The target is a DUF4160 domain-containing protein from Longimicrobium. Its site combines a helical stretch (P55, L56, E57, A59, R60, G62, L63, E66, K67), strand residues (R28, R46, I47, V48) and loop residues (D8, E43, S44, V45), so hydrophobic side chains lie among charged ones.

Target sequence: MPVVLREDGWKFVIYPNDHPPPHVHVRRAGGIRVKVLLPHSGESVRIVWFRDGPPLEAARAGLLVEKHADVLLAAWERIHGLP

The binder is a 126-residue nanobody, which at the outset has no reliably predicted position on the target.

Starting sequence: QVQLVESGGGPVEAGGSLRLSCAASGRDISSYAMAWFRQAPGKEREFLSVLFPGRPSASIADSVKGRFTMSRDPAKITVYLQMNGLKPEDTAVYYCAAIGVDYSSGSGNPDAGVDWGQGTQVTVSS

Folding the sequences together gives this model.
């Protein structure tokens, strides 16, 4: 699993074969899975979907993505061959 | 702690529109995610939308996408939920929530560290 960041039991995963727009999969062990759009071209962090957890945990995952947005977007660009 | 007061609810005919407001006081909410939920009688709270700090557009739940939009008035520390094309199944108490970033520490309680409003009733007649 291509984990690009870990924080307090959260894992941030970017798959090499995923397609634009830039996004990250956010997970907790034995818990919620969330797909979150990364901020790009003036657009917000946005929850695409979540499974296996409550909606409030999905919102927290989104806040963590916002907190680390620059690092995660740089990781997306590195993994998908963007300069 | 953020103090939240929802308003703008009430009776509305099917196909109609309402604009809900959530006024925040007591703290600066610039670093909070602001969210709307609803709860119909006998059901669990349903996530509707969340607006993250410093961003112009919100995430909207699939169940209401295309009908509901969320916005913020930066000058007044107020968030809005614009509801169009209302249906009888939208009848519920609507809640505003303020969610801080430090909540990632994993308390096990999904409501811990969240400030909720008292709710505003929306009733859609057929």

All structures and outcomes here are computed, not measured. Numbering runs sequentially along each chain and follows no antibody scheme. Each trial mutates the best binder so far, called the reference, and is compared with it.

Trial 1 is A33F in CDR1, where the alanine has no contacts that can be assigned. Predicted affinity turns out lower. The variant is no easier to place than the start, so contacts cannot explain the drop.

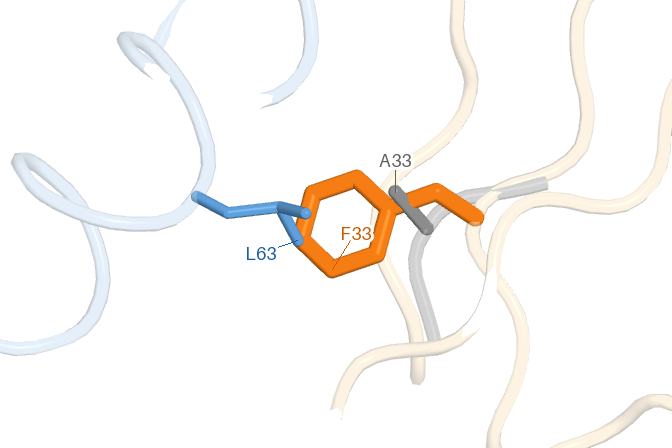
A33F beside target L63, with the old side chain gray, the new one orange and target residues blue, as in all close-ups. These views use one predicted model apiece and draw its polar contacts as dashes; the text goes by what most predictions agree on, which may be fewer bonds.

Trial 2, A33I, gives the same alanine a branched side chain. This variant is expected to lose affinity. Its position is also uncertain, but two larger residues faring worse suggests that space here is limited.

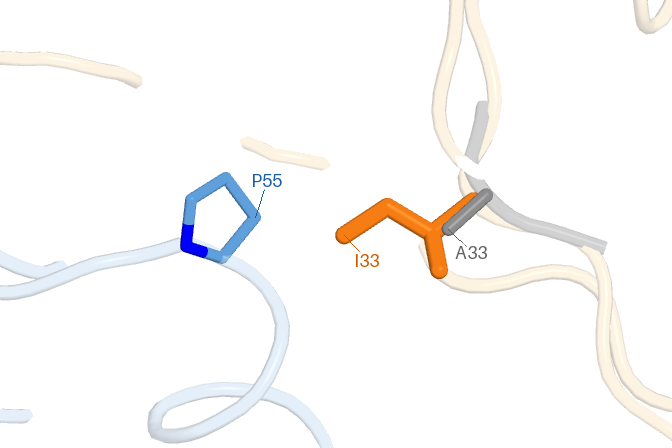
A33I near target P55, with the old binder laid onto the new pose.

Trial 3 is S59W, at a CDR2 serine with no established partner. Per the model, binding stays about level. Tryptophan offers much more surface, yet the binder still finds no dependable pose, and the start remains the reference.

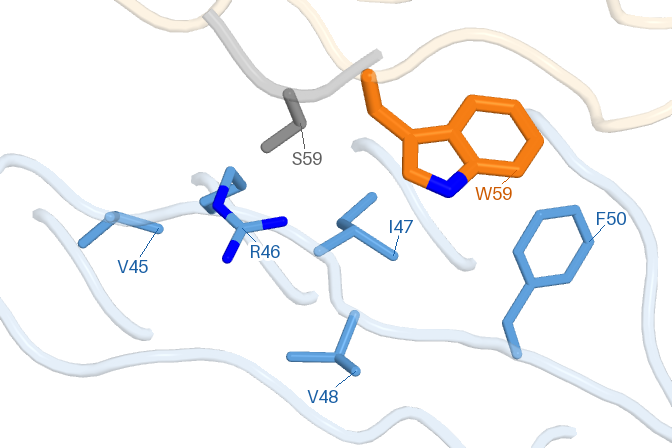
S59W with target V45, R46, I47, V48 and F50.

Trial 4 is F52L, at a CDR2 phenylalanine whose contacts are likewise unknown. Following this mutation, predicted binding is essentially unaltered. Exchanging one hydrophobic side chain for another leaves the pose unresolved, and the mutation is not kept.

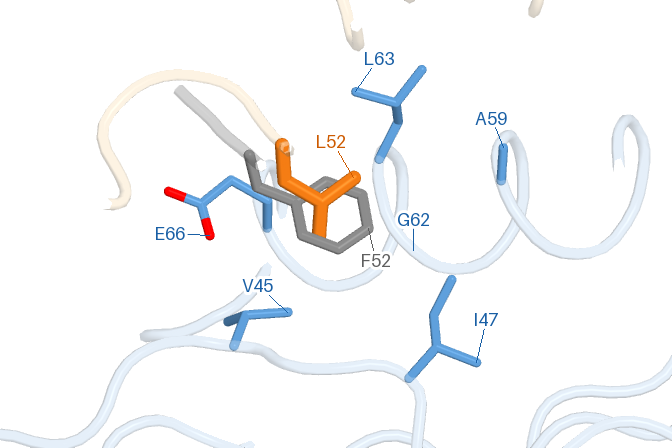
F52L with target V45, I47, A59, G62, L63 and E66.

Trial 5, S59T/G106D, changes a CDR2 and a CDR3 residue, neither with defined contacts. Modeling suggests that the binder gains affinity, and the pair enters the reference. A credible pose appears: binder T59 lies against target I47 and hydrogen-bonds to its backbone, while binder D106 makes no consistent contact. Threonine's hydroxyl and methyl groups plausibly suit a strand that offers both backbone and hydrophobic surface, though the two mutations are not tested separately.

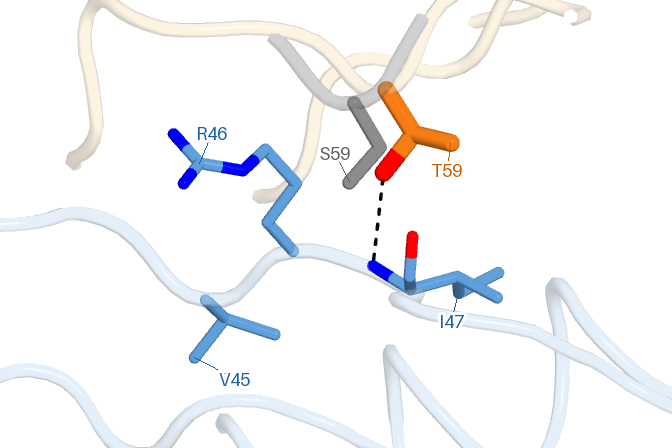
S59T with target V45, R46 and I47.

Trial 6 repeats A33F, now with the alanine resting on target L63. Computed affinity turns out much lower. The pose becomes unreliable, probably because a ring cannot fit where a methyl group already reaches the helix. This agrees with both earlier substitutions at this position.

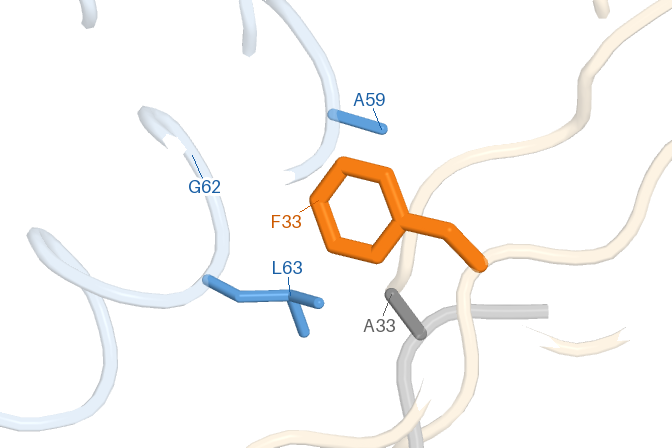
A33F with target A59, G62 and L63.

Trial 7 is G100W/P110L/G113E in CDR3. All three original residues graze target R60, with binder G100 also brushing target L63 and binder P110 brushing target L56. The variant is predicted to lose a great deal of affinity. It can no longer be placed with confidence. Replacing glycines and a proline may reshape the loop, and the added bulk may crowd the helix, but no single mutation can be blamed.

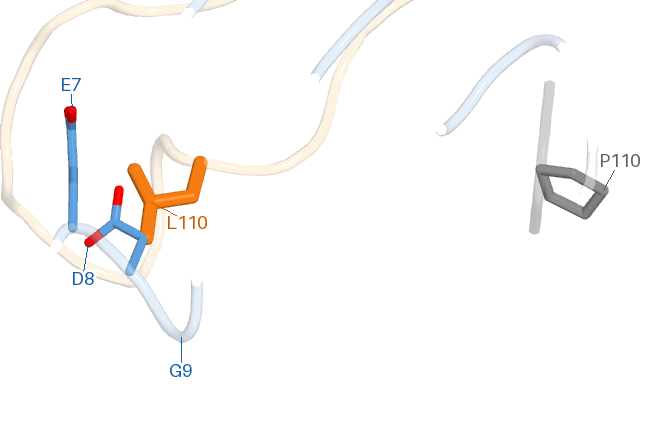
P110L with target E7, D8 and G9, the variant laid onto the earlier design's pose.

Trial 8 is R55W/T59I/Y103Q. Binder R55 lies against target P39, S44 and E66, forming a salt bridge with the last. Binder T59 holds target I47, and binder Y103 leans on target R60. Per the model, binding moves downward. The pose is uncertain again. Losing the arginine's charge or the threonine's hydroxyl could be responsible, but the trial cannot separate these from the tyrosine change.

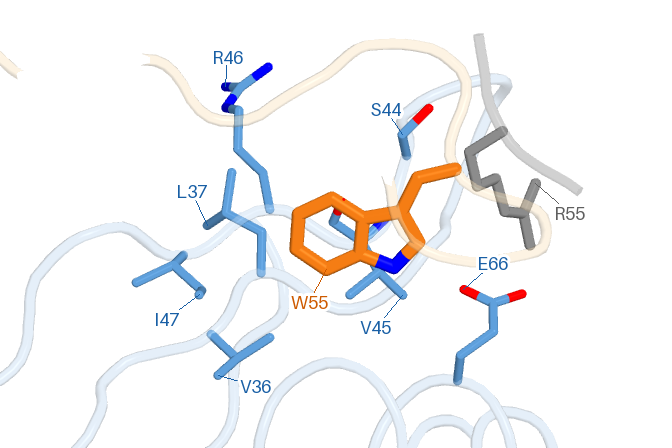
R55W with target V36, L37, S44, V45, R46, I47 and E66, the variant laid onto the earlier design's pose.

Trial 9, V114P, replaces a CDR3 valine that sits against target L56. Predicted binding is sharply reduced. No trustworthy pose remains. Proline restricts the backbone and lacks an amide hydrogen, so it may distort the loop that presents this hydrophobic contact.

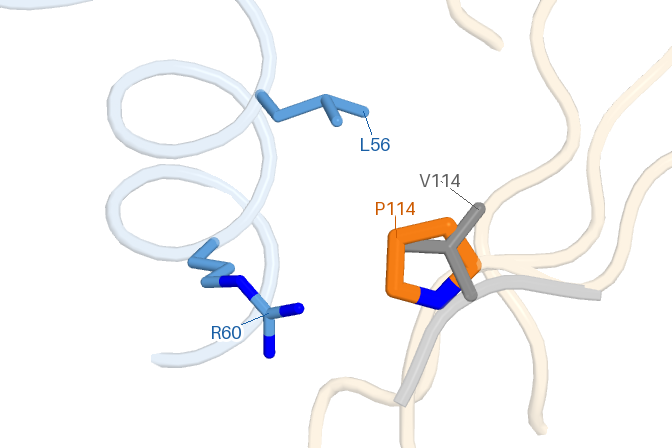
V114P with target L56 and R60, the variant laid onto the earlier design's pose.

Trial 10 is R55K/D102S, changing the arginine paired with target E66 and a CDR3 aspartate with no regular partner. Modeling suggests that the binder loses affinity. Its placement becomes doubtful. Lysine keeps the charge but lacks arginine's broad, flat hydrogen-bonding group, which may matter, though the aspartate could equally have been supporting its own loop.

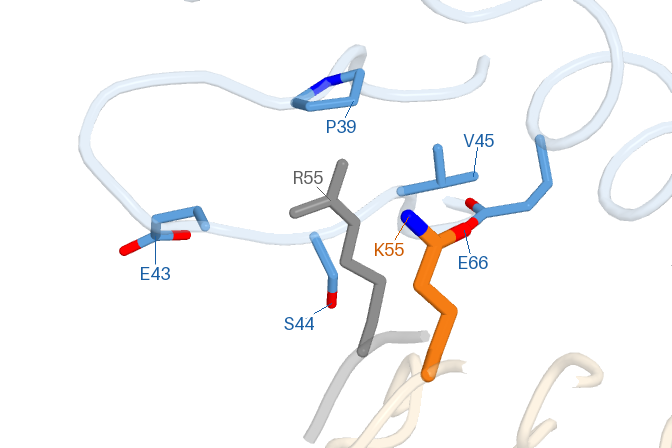
R55K with target P39, E43, S44, V45 and E66.

Trial 11, A58Q, lengthens a CDR2 residue that only skims target R46. Predicted affinity turns out about the same, and the reference stands. Glutamine also just skims that arginine. Meanwhile, binder R55 loses its contact with target P39 and its salt bridge to target E66, and binder S57 loses a backbone hydrogen bond to target S44. Those interactions therefore seem dispensable, at least in this variant.

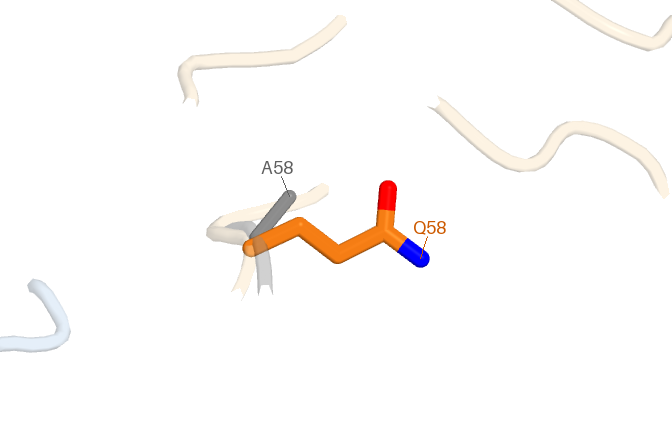
A58Q, with no target residue close enough to be drawn.

Trial 12 is V101L, at a CDR3 valine touching target L63. This variant is expected to gain affinity, and it becomes the reference. Leucine keeps that contact and also reaches target L64. Its extra length probably lets it cover more of the helix's hydrophobic surface.

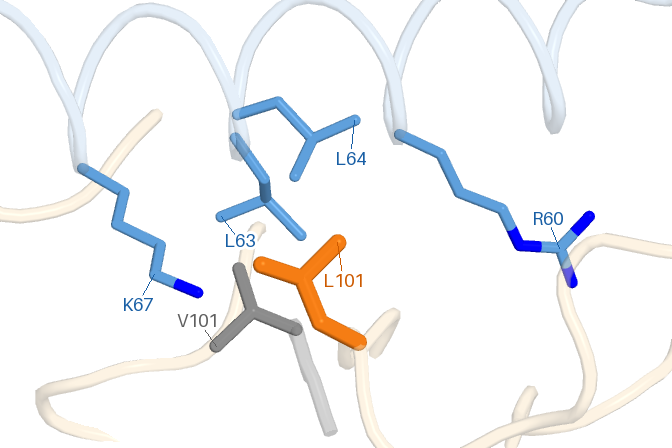
V101L with target R60, L63, L64 and K67.

Trial 13, V114Y, returns to the valine against target L56. Per the model, binding falls steeply. The binder no longer has a well-defined position. Taken with the proline result, this suggests a snug spot that tolerates neither a large ring nor a constrained backbone.

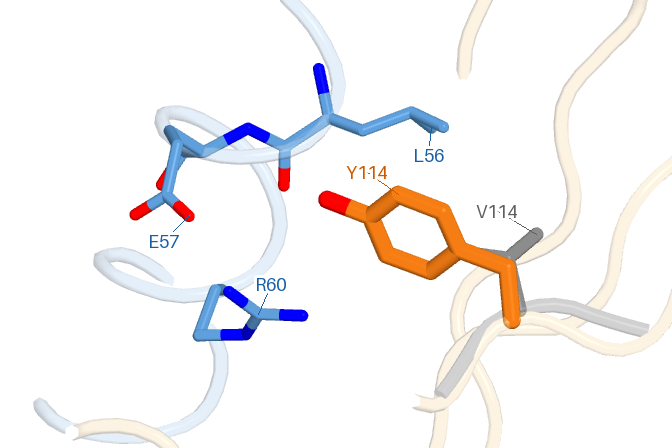
V114Y with target L56, E57 and R60.

Trial 14 is F52N. The phenylalanine now spans target V45, I47, A59, G62 and L63, between strand and helix. Following the mutation, predicted binding is greatly enhanced, and the variant becomes the reference. The pose shifts, and binder N52 rests on target L63 while hydrogen-bonding to its backbone and to target E66. Binder F47, in the framework, gains contact with target I47 and A59, and binder V50 with target A59. In exchange, binder P53 and L101 leave target L63, and binder T59 loses its hydrogen bond to target I47. A residue with many contacts can thus still be a hindrance: the ring probably kept the binder from a better fit, which the small amide both permits and anchors.

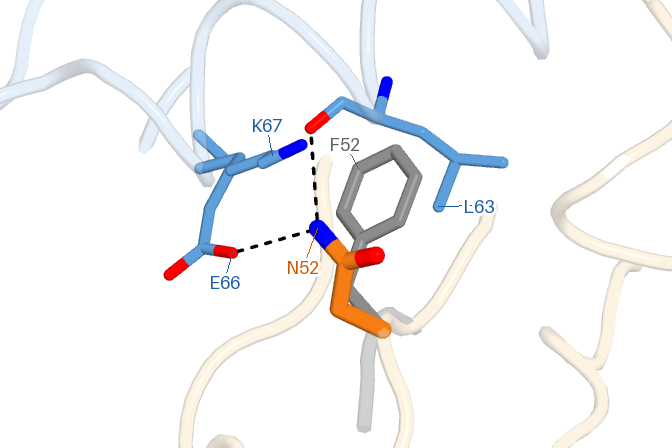
F52N with target L63, E66 and K67, the old binder laid onto the new pose.

Trial 15 is T59V/I99N/V114L. Binder T59 contacts target V45 and I47, while binder I99 and V114 both press on target L56. Modeling suggests a large loss of affinity. The pose can no longer be trusted. The mutations remove a hydroxyl, put a polar amide against a leucine and enlarge a seemingly cramped position, and any of these could contribute.

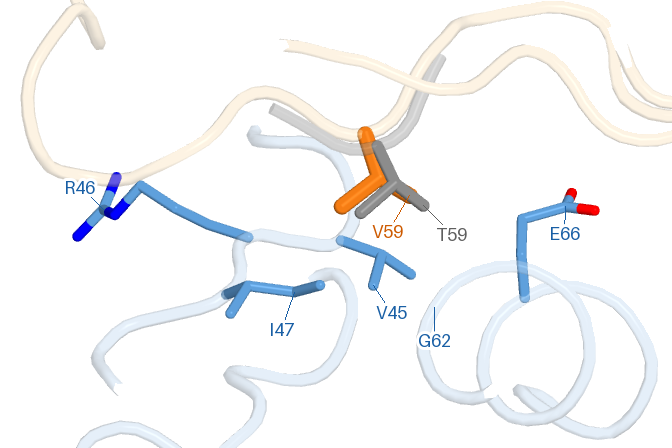
T59V with target V45, R46, I47, G62 and E66, the variant laid onto the earlier design's pose.

Trial 16, N52S, shortens the asparagine that engages target L63 and E66. Computed affinity turns out lower. Serine still hydrogen-bonds to target E66, but loses both the packing and the backbone bond at target L63. Binder T59 gains a hydrogen bond to target E66, and binder I99 and Y103 meet target L63, while the salt bridge from binder R55, present in this reference, disappears. Being small and polar is apparently not enough; the amide's reach seems to count.

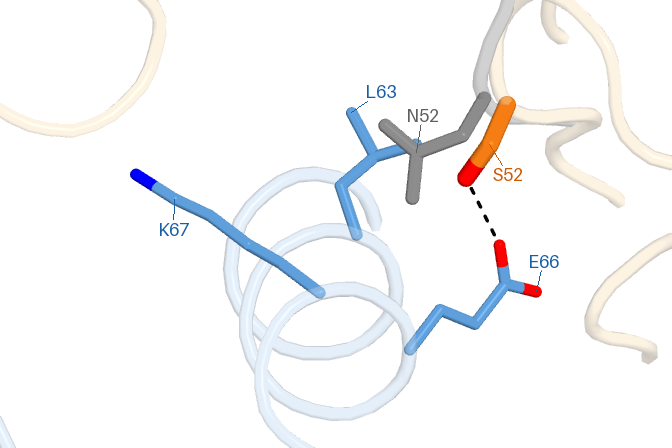
N52S with target L63, E66 and K67.

Trial 17 is P56D/G100D/Y103Q. Binder P56 in CDR2 and G100 in CDR3 have no lasting target contacts, and binder Y103 only brushes target R60. The variant is predicted to gain affinity, and all three mutations join the reference. None of the new residues touches the target consistently, so contacts do not explain the gain. Altered loop shape or longer-range attraction to the target's arginines is possible. G100W and Y103Q appeared earlier in combinations that fared worse, a reminder that a group's result says little about any one position.

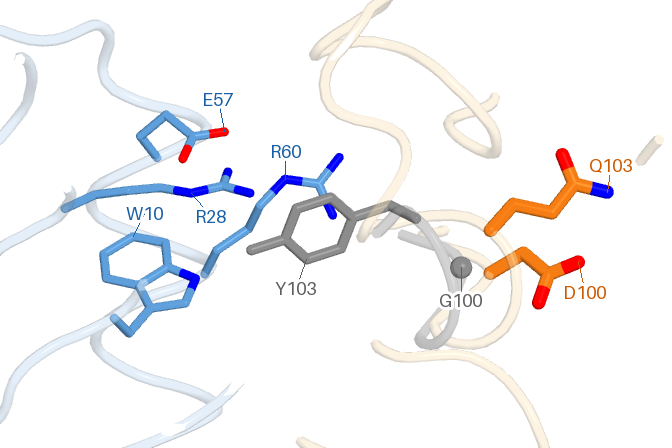
Y103Q and G100D with target W10, R28, E57 and R60.

Trial 18, N52F, puts phenylalanine back in place of the asparagine bonded to target E66 and the backbone of target L63. Per the model, binding moves far downward. The pose shifts, and the ring lies on target V45, G62 and L63 without those hydrogen bonds. Binder I99 picks up target L63, and binder L101 picks up target L63 and L64, but binder F47 loses target I47 and A59, and binder V50 loses target A59. This near reversal of trial 14 supports the idea that position 52 governs how the nanobody seats.

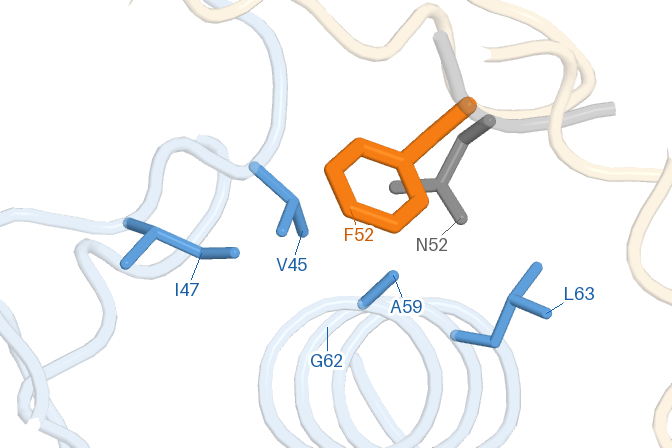
N52F with target V45, I47, A59, G62 and L63, the old binder laid onto the new pose.

The best design overall comes from trial 17 and carries F52N/P56D/S59T/G100D/V101L/Y103Q/G106D. Its interface is confidently modeled, and its predicted binding is far better than the start's.

Final sequence: QVQLVESGGGPVEAGGSLRLSCAASGRDISSYAMAWFRQAPGKEREFLSVLNPGRDSATIADSVKGRFTMSRDPAKITVYLQMNGLKPEDTAVYYCAAIDLDQSSDSGNPDAGVDWGQGTQVTVSS

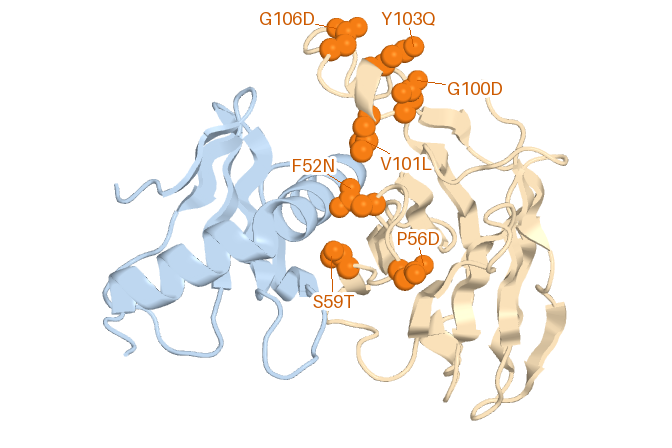
The whole final complex, with the target pale blue, the binder pale orange and side chains that differ from the start as orange spheres.

The predictions favor a binder that grips the helix and neighboring strand together. On the helix, the clearest preference is asparagine at binder position 52, bonding to target E66 and the backbone of target L63. Around it they favor hydrophobic side chains that fit closely: binder A33 on target L63, V50 on target A59 and L63, F47 on target I47 and A59, I99 and V114 on target L56, and F37 on target P55 and L56. Binder R55 adds a salt bridge to target E66, and binder P110 a backbone hydrogen bond to target R60. Leucine at binder position 101 helped in the earlier pose but is not among the final contacts.

Along the strand, the modeled interface uses threonine at binder position 59, which lies on target V45, I47 and G62 and bonds to the backbone of the last. Binder A58 makes a backbone hydrogen bond to target S44. Framework residues I60 and D62 pair backbone to backbone with target V45 and I47, and binder D62 forms a salt bridge with target R46, an arginine that also has the like charge of binder K65 close by. These framework roles are read from the structure and were not probed by mutation.

The predictions disfavor bulk at binder position 33, proline or tyrosine at 114, and phenylalanine or serine in place of the asparagine at 52. Overall, they favor side chains that let the nanobody settle closely onto the target over those that merely add hydrophobic surface.